The target is a rhodanese-related sulfurtransferase from Flammeovirgaceae.

Target sequence: MLDFIKNLFGGGTTGFTELTSDEFEAALKDGQKKMILDVRSAFEFKDQKIHQALNVDIQHPDFDTKLAHFDHEKPVYVYCQSGSRGRKACRKLVQLGYKNIYNLKGGISQYDGKTV

Starting minibinder sequence: NKELTEKEREFQRKTYKAIGVDVYYMFQAKKRGKKLSEISLEEDDKLEEEFAKIFEKLPEDWGPKQWLEYFKKNQ

Folding the sequences together gives this model.
Amino acid sequence: MLDFIKNLFGGGTTGFTELTSDEFEAALKDGQKKMILDVRSAFEFKDQKIHQALNVDIQHPDFDTKLAHFDHEKPVYVYCQSGSRGRKACRKLVQLGYKNIYNLKGGISQYDGKTV
Amino acid sequence: NKELTEKEREFQRKTYKAIGVDVYYMFQAKKRGKKLSEISLEEDDKLEEEFAKIFEKLPEDWGPKQWLEYFKKNQ
């Protein structure tokens, strides 16, 4: 019932949730199994990343195929450089049937948590 | 020294286009007095449409350096 009300006010129209830096960092520290998905280029990932992130470039022609093979019930925490590529990736993940999708607002550029 | 296939060249162009969008977003957020995290989904869609029109008129082989220089000059 509460989720229905949230959807009425437009909160559920995208199929994914956007998180602030603090919310994203807290979720990464909660001890729950999750996928951390970096959708930037391999070059960007090599330069700076969130520890334990999996890199799958949103622009790669096999993006959809690669992500179709993972557990869609497992929460996925998506980030990119600025937040924009992450939104596109999240829309694709919705289409692929992922259930719990989160995007880092502002990307790694505005992430205050630990990077490596 | 390996030549890129057409598929690999297309992937590289898409990657560079996406990085160009990031650079454009950075300058547009600054112009609007916003952090990147404050750009709405609707603004994001509009900014991407704006960037696509700019991108059509510029060299296809531009990378992050060229994008940064371009948007600095056109700020």

All structures and all effects on binding described here come from computation, not from experiment.

The first design combines Ile39Asp and Glu48Tyr. In the starting binder, which serves as the template, loop residue Ile39 makes a backbone hydrogen bond to target Arg87, and Glu48 in helix 2 forms a salt bridge with target Lys88. The variant is predicted to bind far less strongly. It has no reliable modelled pose, and although losing the salt bridge may contribute, the effects of the two mutations cannot be separated.

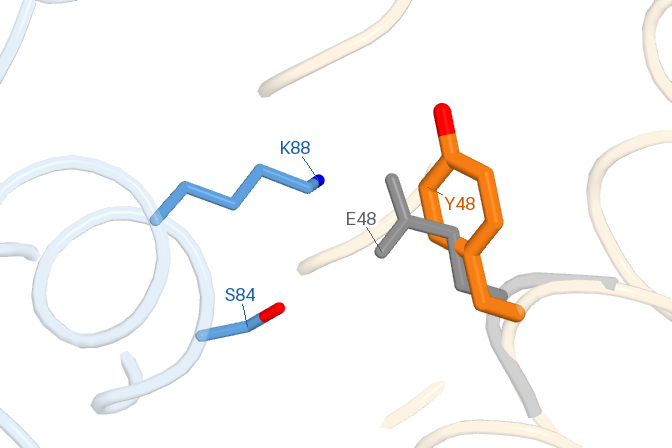
Glu48Tyr is overlaid on the template pose near target Ser84 and Lys88, with the old side chain gray, the new one orange and target residues blue. Only one of the repeated predictions is pictured each time, with dashes for its possible hydrogen bonds; some don't hold up in repeat predictions, and the text doesn't count them.

Tyr25Leu replaces a helix 1 residue that rests against target Ser84 and hydrogen-bonds to it. The mutation is expected to strengthen the complex greatly. Leucine only grazes target Ser82 and Ser84, so the contacts do not explain the gain, though a smaller side chain may let its neighbors seat better. This design becomes the template.

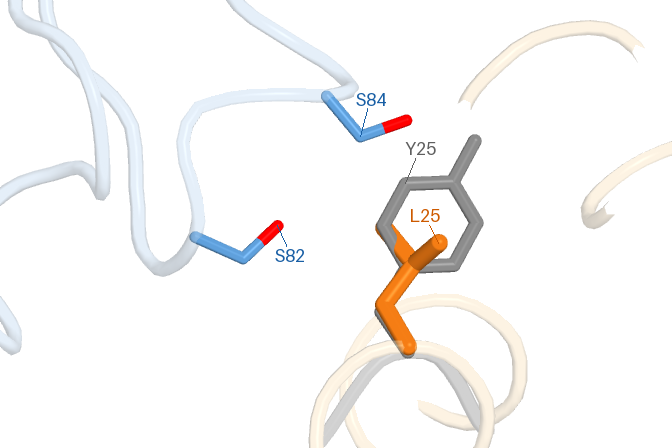
Tyr25Leu is shown with target Ser82 and Ser84.

Leu36Gln alters a loop residue that lies against target Ser82 and Gln110. With this mutation, predicted binding drops sharply. The binder can no longer be placed with confidence, which suggests that nonpolar contact here helps hold the loop on the target.

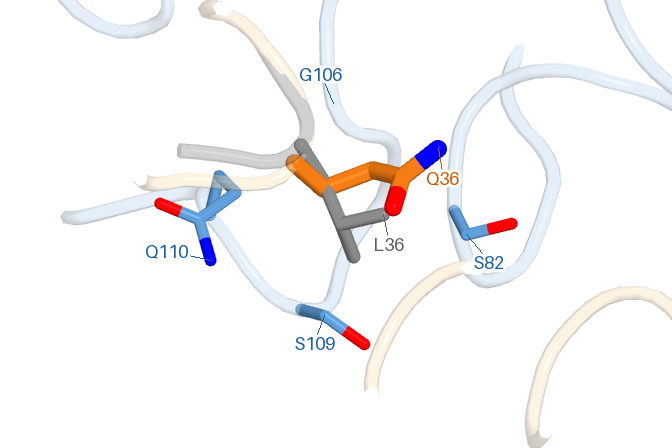
Leu36Gln is shown with target Ser82, Gly106, Ser109 and Gln110.

Ile19Asp changes a helix 1 residue in contact with target Glu44. The prediction is that binding weakens greatly. No dependable pose emerges, plausibly because the new carboxylate repels target Glu44, which already has binder Asp22 nearby.

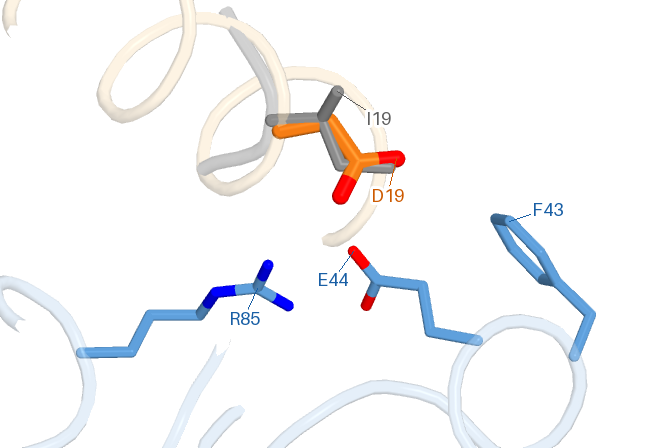
Ile19Asp is overlaid on the template pose near target Phe43, Glu44 and Arg85.

Phe11Arg replaces the helix 1 ring that sits against target Asp57, Gln59 and His60. The computed verdict is strongly unfavorable, and the bound arrangement is uncertain. Arginine could in principle pair with target Asp57, but a flexible, charged chain appears to be a poor substitute for the flat aromatic surface.

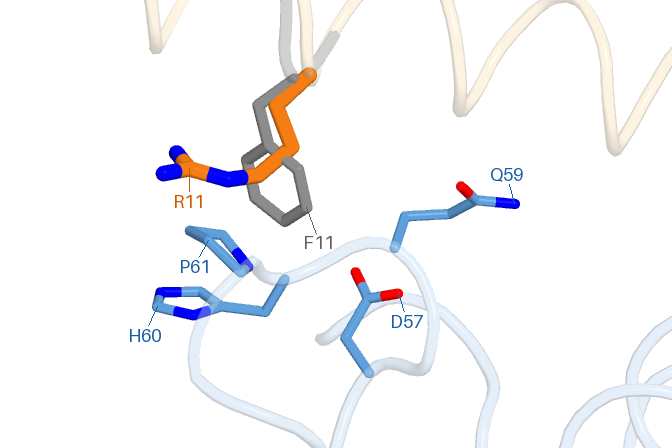
Phe11Arg is shown with target Asp57, Gln59, His60 and Pro61.

Ile39Glu changes only the loop residue that has a backbone hydrogen bond to target Arg87. Its predicted effect on binding is highly unfavorable, with no well-defined complex. A backbone bond does not explain a side-chain preference, but isoleucine may support the shape of the loop in a way that acidic residues do not.

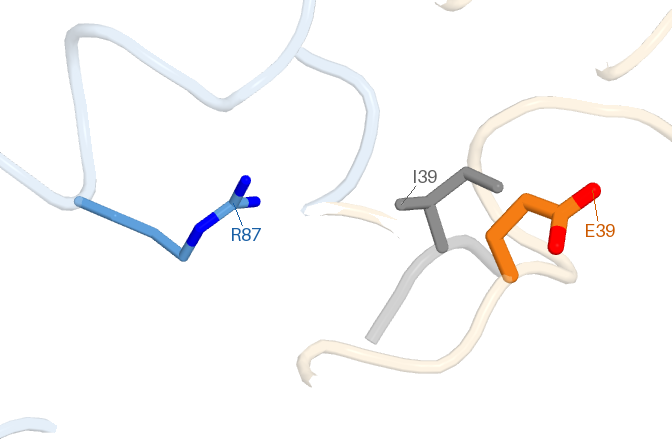
Ile39Glu is shown with target Arg87.

Phe11Tyr adds a hydroxyl to the ring that contacts target Asp57, Gln59 and His60. This variant is predicted to bind more strongly. Tyrosine retains those contacts and adds a hydrogen bond to target Asp57. Unlike arginine, it offers the carboxylate a donor while preserving the aromatic surface, which likely accounts for the gain. The template now carries Phe11Tyr and Tyr25Leu.

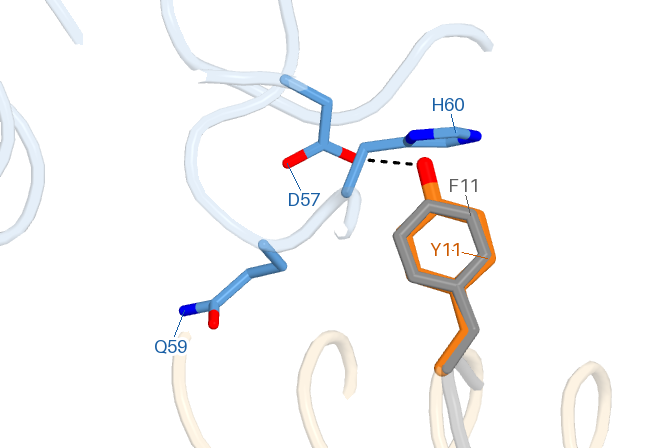
Phe11Tyr is shown with target Asp57, Gln59 and His60.

Leu36Gln is next made in this template, where the leucine still touches target Ser82 and Gln110. The mutation is expected to weaken the complex. Glutamine stays against target Ser82 but loses Gln110, while binder Ala18 gains contact with target Gln59. The penalty is smaller than before, but both backgrounds suggest that a branched, nonpolar side chain fits this site better than an amide.

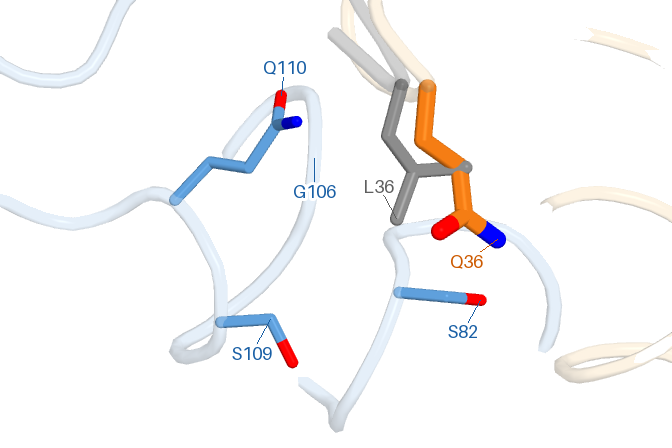
Leu36Gln is shown beside target Ser82, Gly106, Ser109 and Gln110.

Ile19Gln puts a neutral amide at the helix 1 position that leans on target Glu44. Predicted binding stays about the same. The glutamine makes only glancing contact with target Ser41, Glu44 and Arg85. Its tolerance suggests that the earlier aspartate suffers from its charge or shorter reach more than from polarity. The template is unchanged.

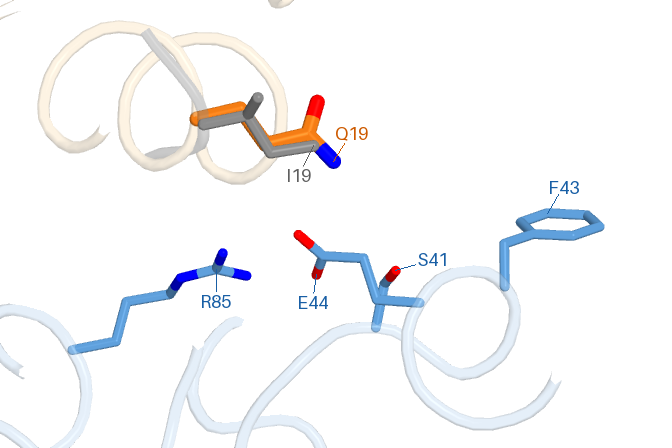
Ile19Gln is shown with target Ser41, Phe43, Glu44 and Arg85.

Leu25Glu introduces a charge where the helix 1 leucine lightly brushes target Ser82 and Ser84. The prediction is a large loss of binding, and no credible pose is found. A carboxylate here may shed water without gaining a compensating partner, or it may repel binder Asp22 about one helical turn away.

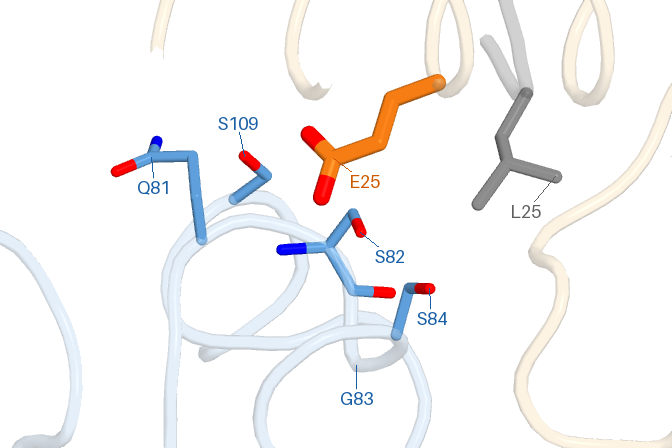
Leu25Glu is overlaid on the template pose near target Gln81, Ser82, Gly83 and Ser84.

The next design pairs Ile19Gln with Leu41Gln. In the template, Ile19 contacts target Glu44, and Leu41 in helix 2 lies against target Phe16 and Arg87. The computed verdict on the pair is favorable. Binder Gln19 touches target Glu44 and now hydrogen-bonds to it. Binder Gln41 keeps the leucine's contacts, reaches target Glu18 and hydrogen-bonds to target Arg91, although binder Ser40 loses its backbone bond to target Arg87.

Because Ile19Gln alone changes little, the gain appears to depend on Leu41Gln, whose amide suits the charged residues around it. Leu41Gln is not examined alone, so the two may act together. Both mutations enter the template.

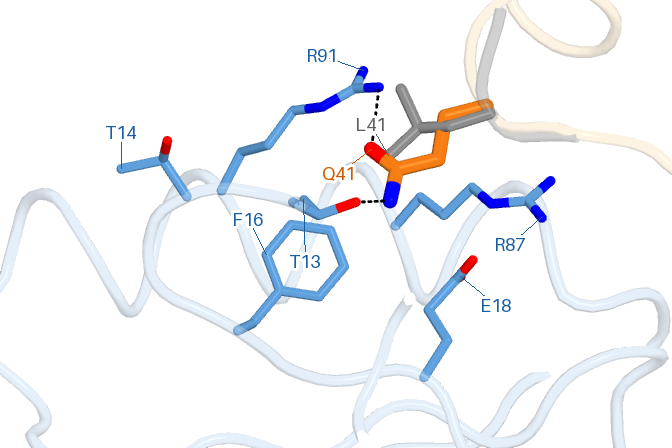
Leu41Gln is shown with target Phe16, Glu18, Arg87 and Arg91.

Gln41Tyr replaces the glutamine that touches target Phe16, Glu18 and Arg87 and bonds to Arg91. Its effect on binding is computed to be unfavorable. Tyrosine contacts target Thr14, Glu18 and Arg87, but gives up Phe16 and the bond to Arg91. The rigid ring probably cannot place its hydroxyl where the flexible glutamine places its amide.

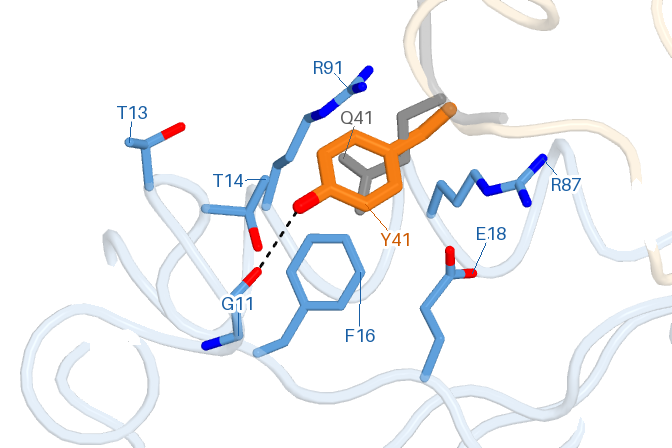
Gln41Tyr is shown with target Thr14, Phe16, Glu18, Arg87 and Arg91.

Ala18Gly and Asp44Asn are made together. Binder Ala18 in helix 1 touches target Arg85, while binder Asp44 in helix 2 sits against target Ser84 and Arg87, with a hydrogen bond to the serine and a salt bridge to the arginine. The variant is predicted to bind much less strongly, and its position on the target is unresolved. Glycine removes a methyl group and tends to loosen helices, and asparagine removes the charge needed for the salt bridge. Either or both could be responsible.

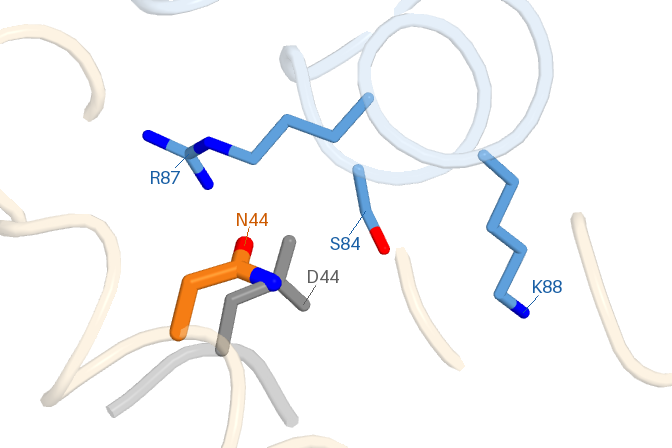
Asp44Asn is shown with target Ser84, Arg87 and Lys88.

Asp44His exchanges that same aspartate, the partner of target Ser84 and Arg87, for an imidazole side chain. The complex is expected to be far weaker. Histidine touches and hydrogen-bonds to target Arg87 but forms no salt bridge, and target Ser84 bonds to binder Glu48 instead. In the binder loop, Ser37 loses its hydrogen bonding to target Gln110, and Ile39 loses its backbone bond to target Arg87. A bulkier, largely neutral residue thus seems to disturb the adjoining loop as well as its own site.

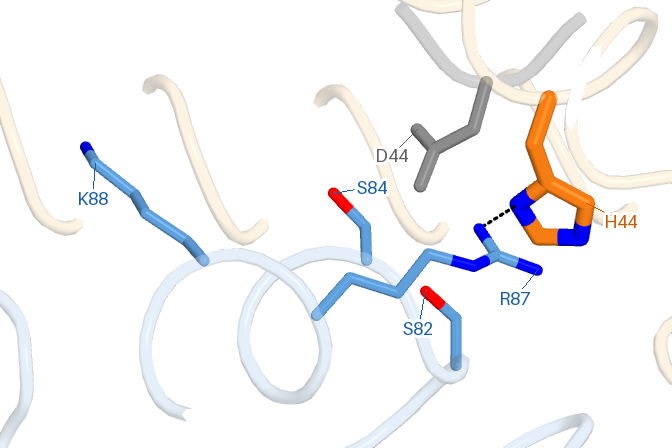
Asp44His is shown with target Ser82, Ser84, Arg87 and Lys88.

Asp44Glu lengthens the acidic side chain facing target Ser84 and Arg87 by one methylene. With this mutation, modelled binding falls steeply. Glutamate keeps the local hydrogen bond and salt bridge, but target Arg91 loses its hydrogen bond with binder Gln41 and its salt bridge with binder Asp45. The extra length may shift helix 2, implying that reach matters here as well as charge.

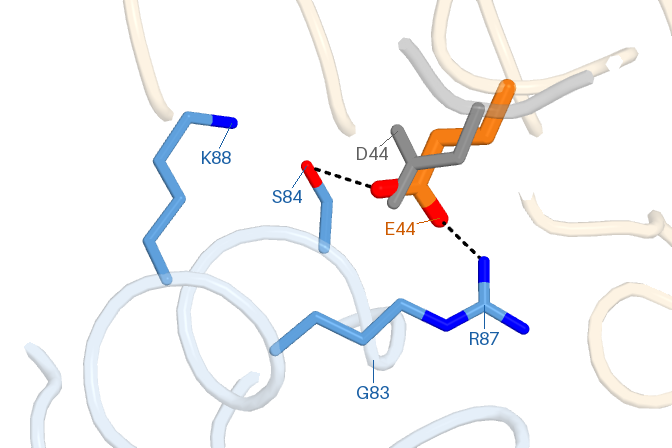
Asp44Glu is shown with target Gly83, Ser84, Arg87 and Lys88.

Lys35His and Ser37Thr both lie in the binder loop. Lys35 only skims target Gln110, whereas Ser37 rests on target Lys105 and makes backbone and side-chain hydrogen bonds to Gln110. The prediction is that the pair weakens binding. His35 has no persistent target contact, and Thr37 touches target Lys105 and Gln110 without the hydrogen bonds. Elsewhere, binder Leu36 gains contact with target Gly106, and binder Ser40 regains its backbone bond to target Arg87. The lost bonds to Gln110 are a plausible cause, but neither mutation is isolated.

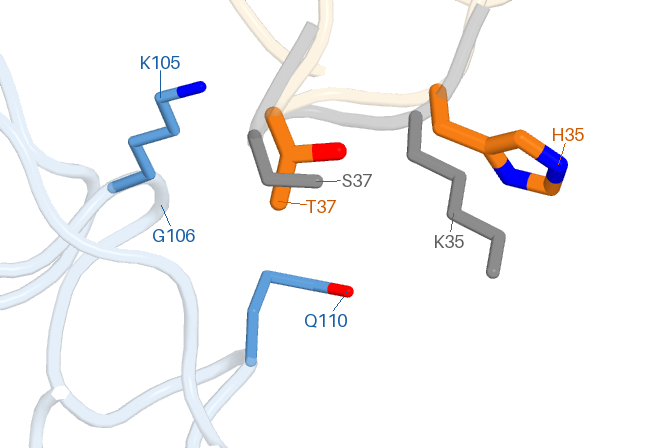
Ser37Thr and Lys35His are shown with target Lys105, Gly106 and Gln110.

Ser37Phe changes only the loop serine that contacts target Lys105 and bonds to Gln110. The modelled verdict is unfavorable. Phenylalanine preserves the Lys105 contact and the backbone bond, but it has no hydroxyl for the side-chain bond to Gln110. The added nonpolar surface apparently does not make up for that loss.

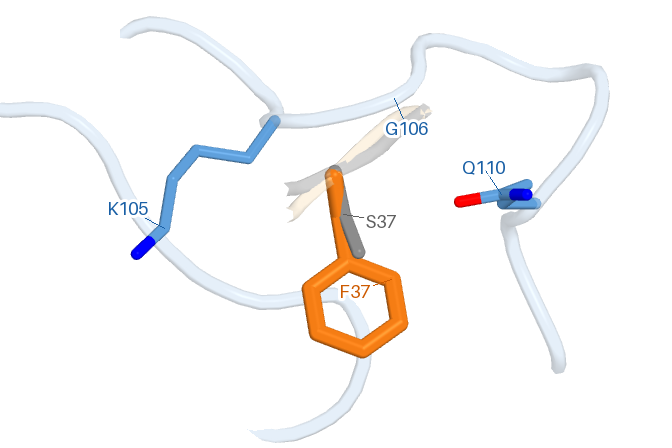
Ser37Phe is shown with target Lys105, Gly106 and Gln110.

Ala18Ile enlarges the helix 1 residue that meets target Arg85. Its effect on binding is predicted to be strongly unfavorable. Isoleucine still touches Arg85, but binder Tyr11 leaves target Gln59 and His60 for target Ser41 and Phe43 and hydrogen-bonds to the backbone of target Ala42. Binder Lys14 also loses contact with target Gln59. The branched side chain probably pushes helix 1 out of its position in the template.

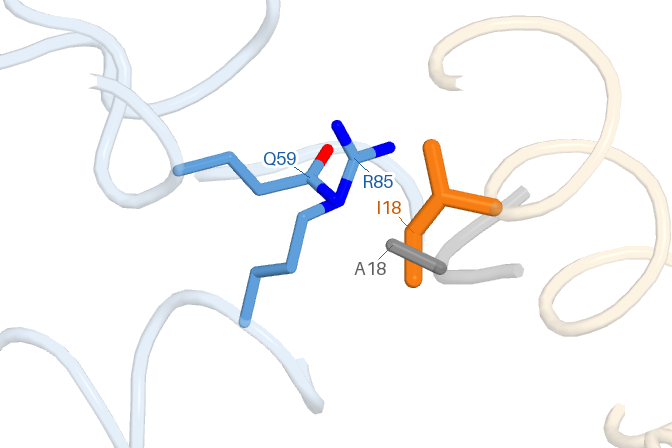
Ala18Ile is shown with target Gln59 and Arg85.

The best design overall carries Phe11Tyr, Ile19Gln, Tyr25Leu and Leu41Gln. It is predicted to bind far more strongly than the starting binder, and its interface is modelled with confidence.

Final sequence: NKELTEKEREYQRKTYKAQGVDVYLMFQAKKRGKKLSEISQEEDDKLEEEFAKIFEKLPEDWGPKQWLEYFKKNQ

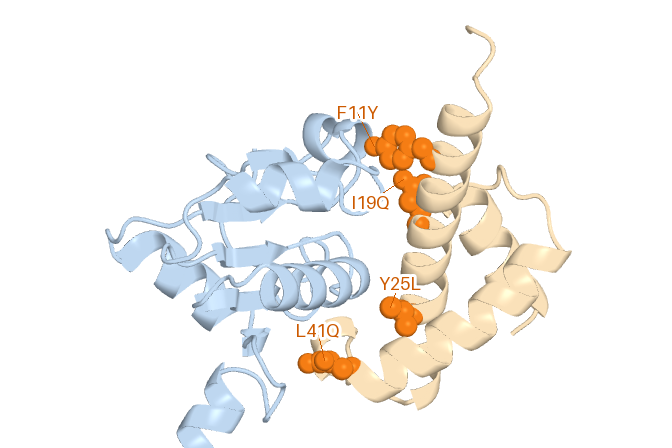
The whole final complex is shown with the target pale blue, the binder pale orange and the side chains that differ from the start as orange spheres.

On binder helix 1, the predictions favor an aromatic ring with a hydrogen-bond donor at position 11, facing target Asp57, Gln59 and His60, and a small alanine at 18 against target Arg85. Position 19 accepts isoleucine or glutamine beside target Glu44, and position 25 prefers leucine to tyrosine or glutamate. In the loop, the predictions favor leucine at 36, a serine at 37 that can bond to target Gln110, and isoleucine at 39. On helix 2, they favor a flexible amide at 41 that reaches target Arg91, and the short carboxylate of Asp44 at target Ser84 and Arg87. Binder Asp22, Asp45 and Glu48 add salt bridges across target Arg85, Lys88 and Arg91, although none is varied alone.

The predictions disfavor acidic residues at binder positions 19, 25 and 39, arginine at 11, glutamine at 36, and larger replacements for Ala18, Ser37, Gln41 or Asp44. Although this target surface is rich in arginine and lysine, it appears to reward negative charge only where a side chain of suitable length meets a specific partner.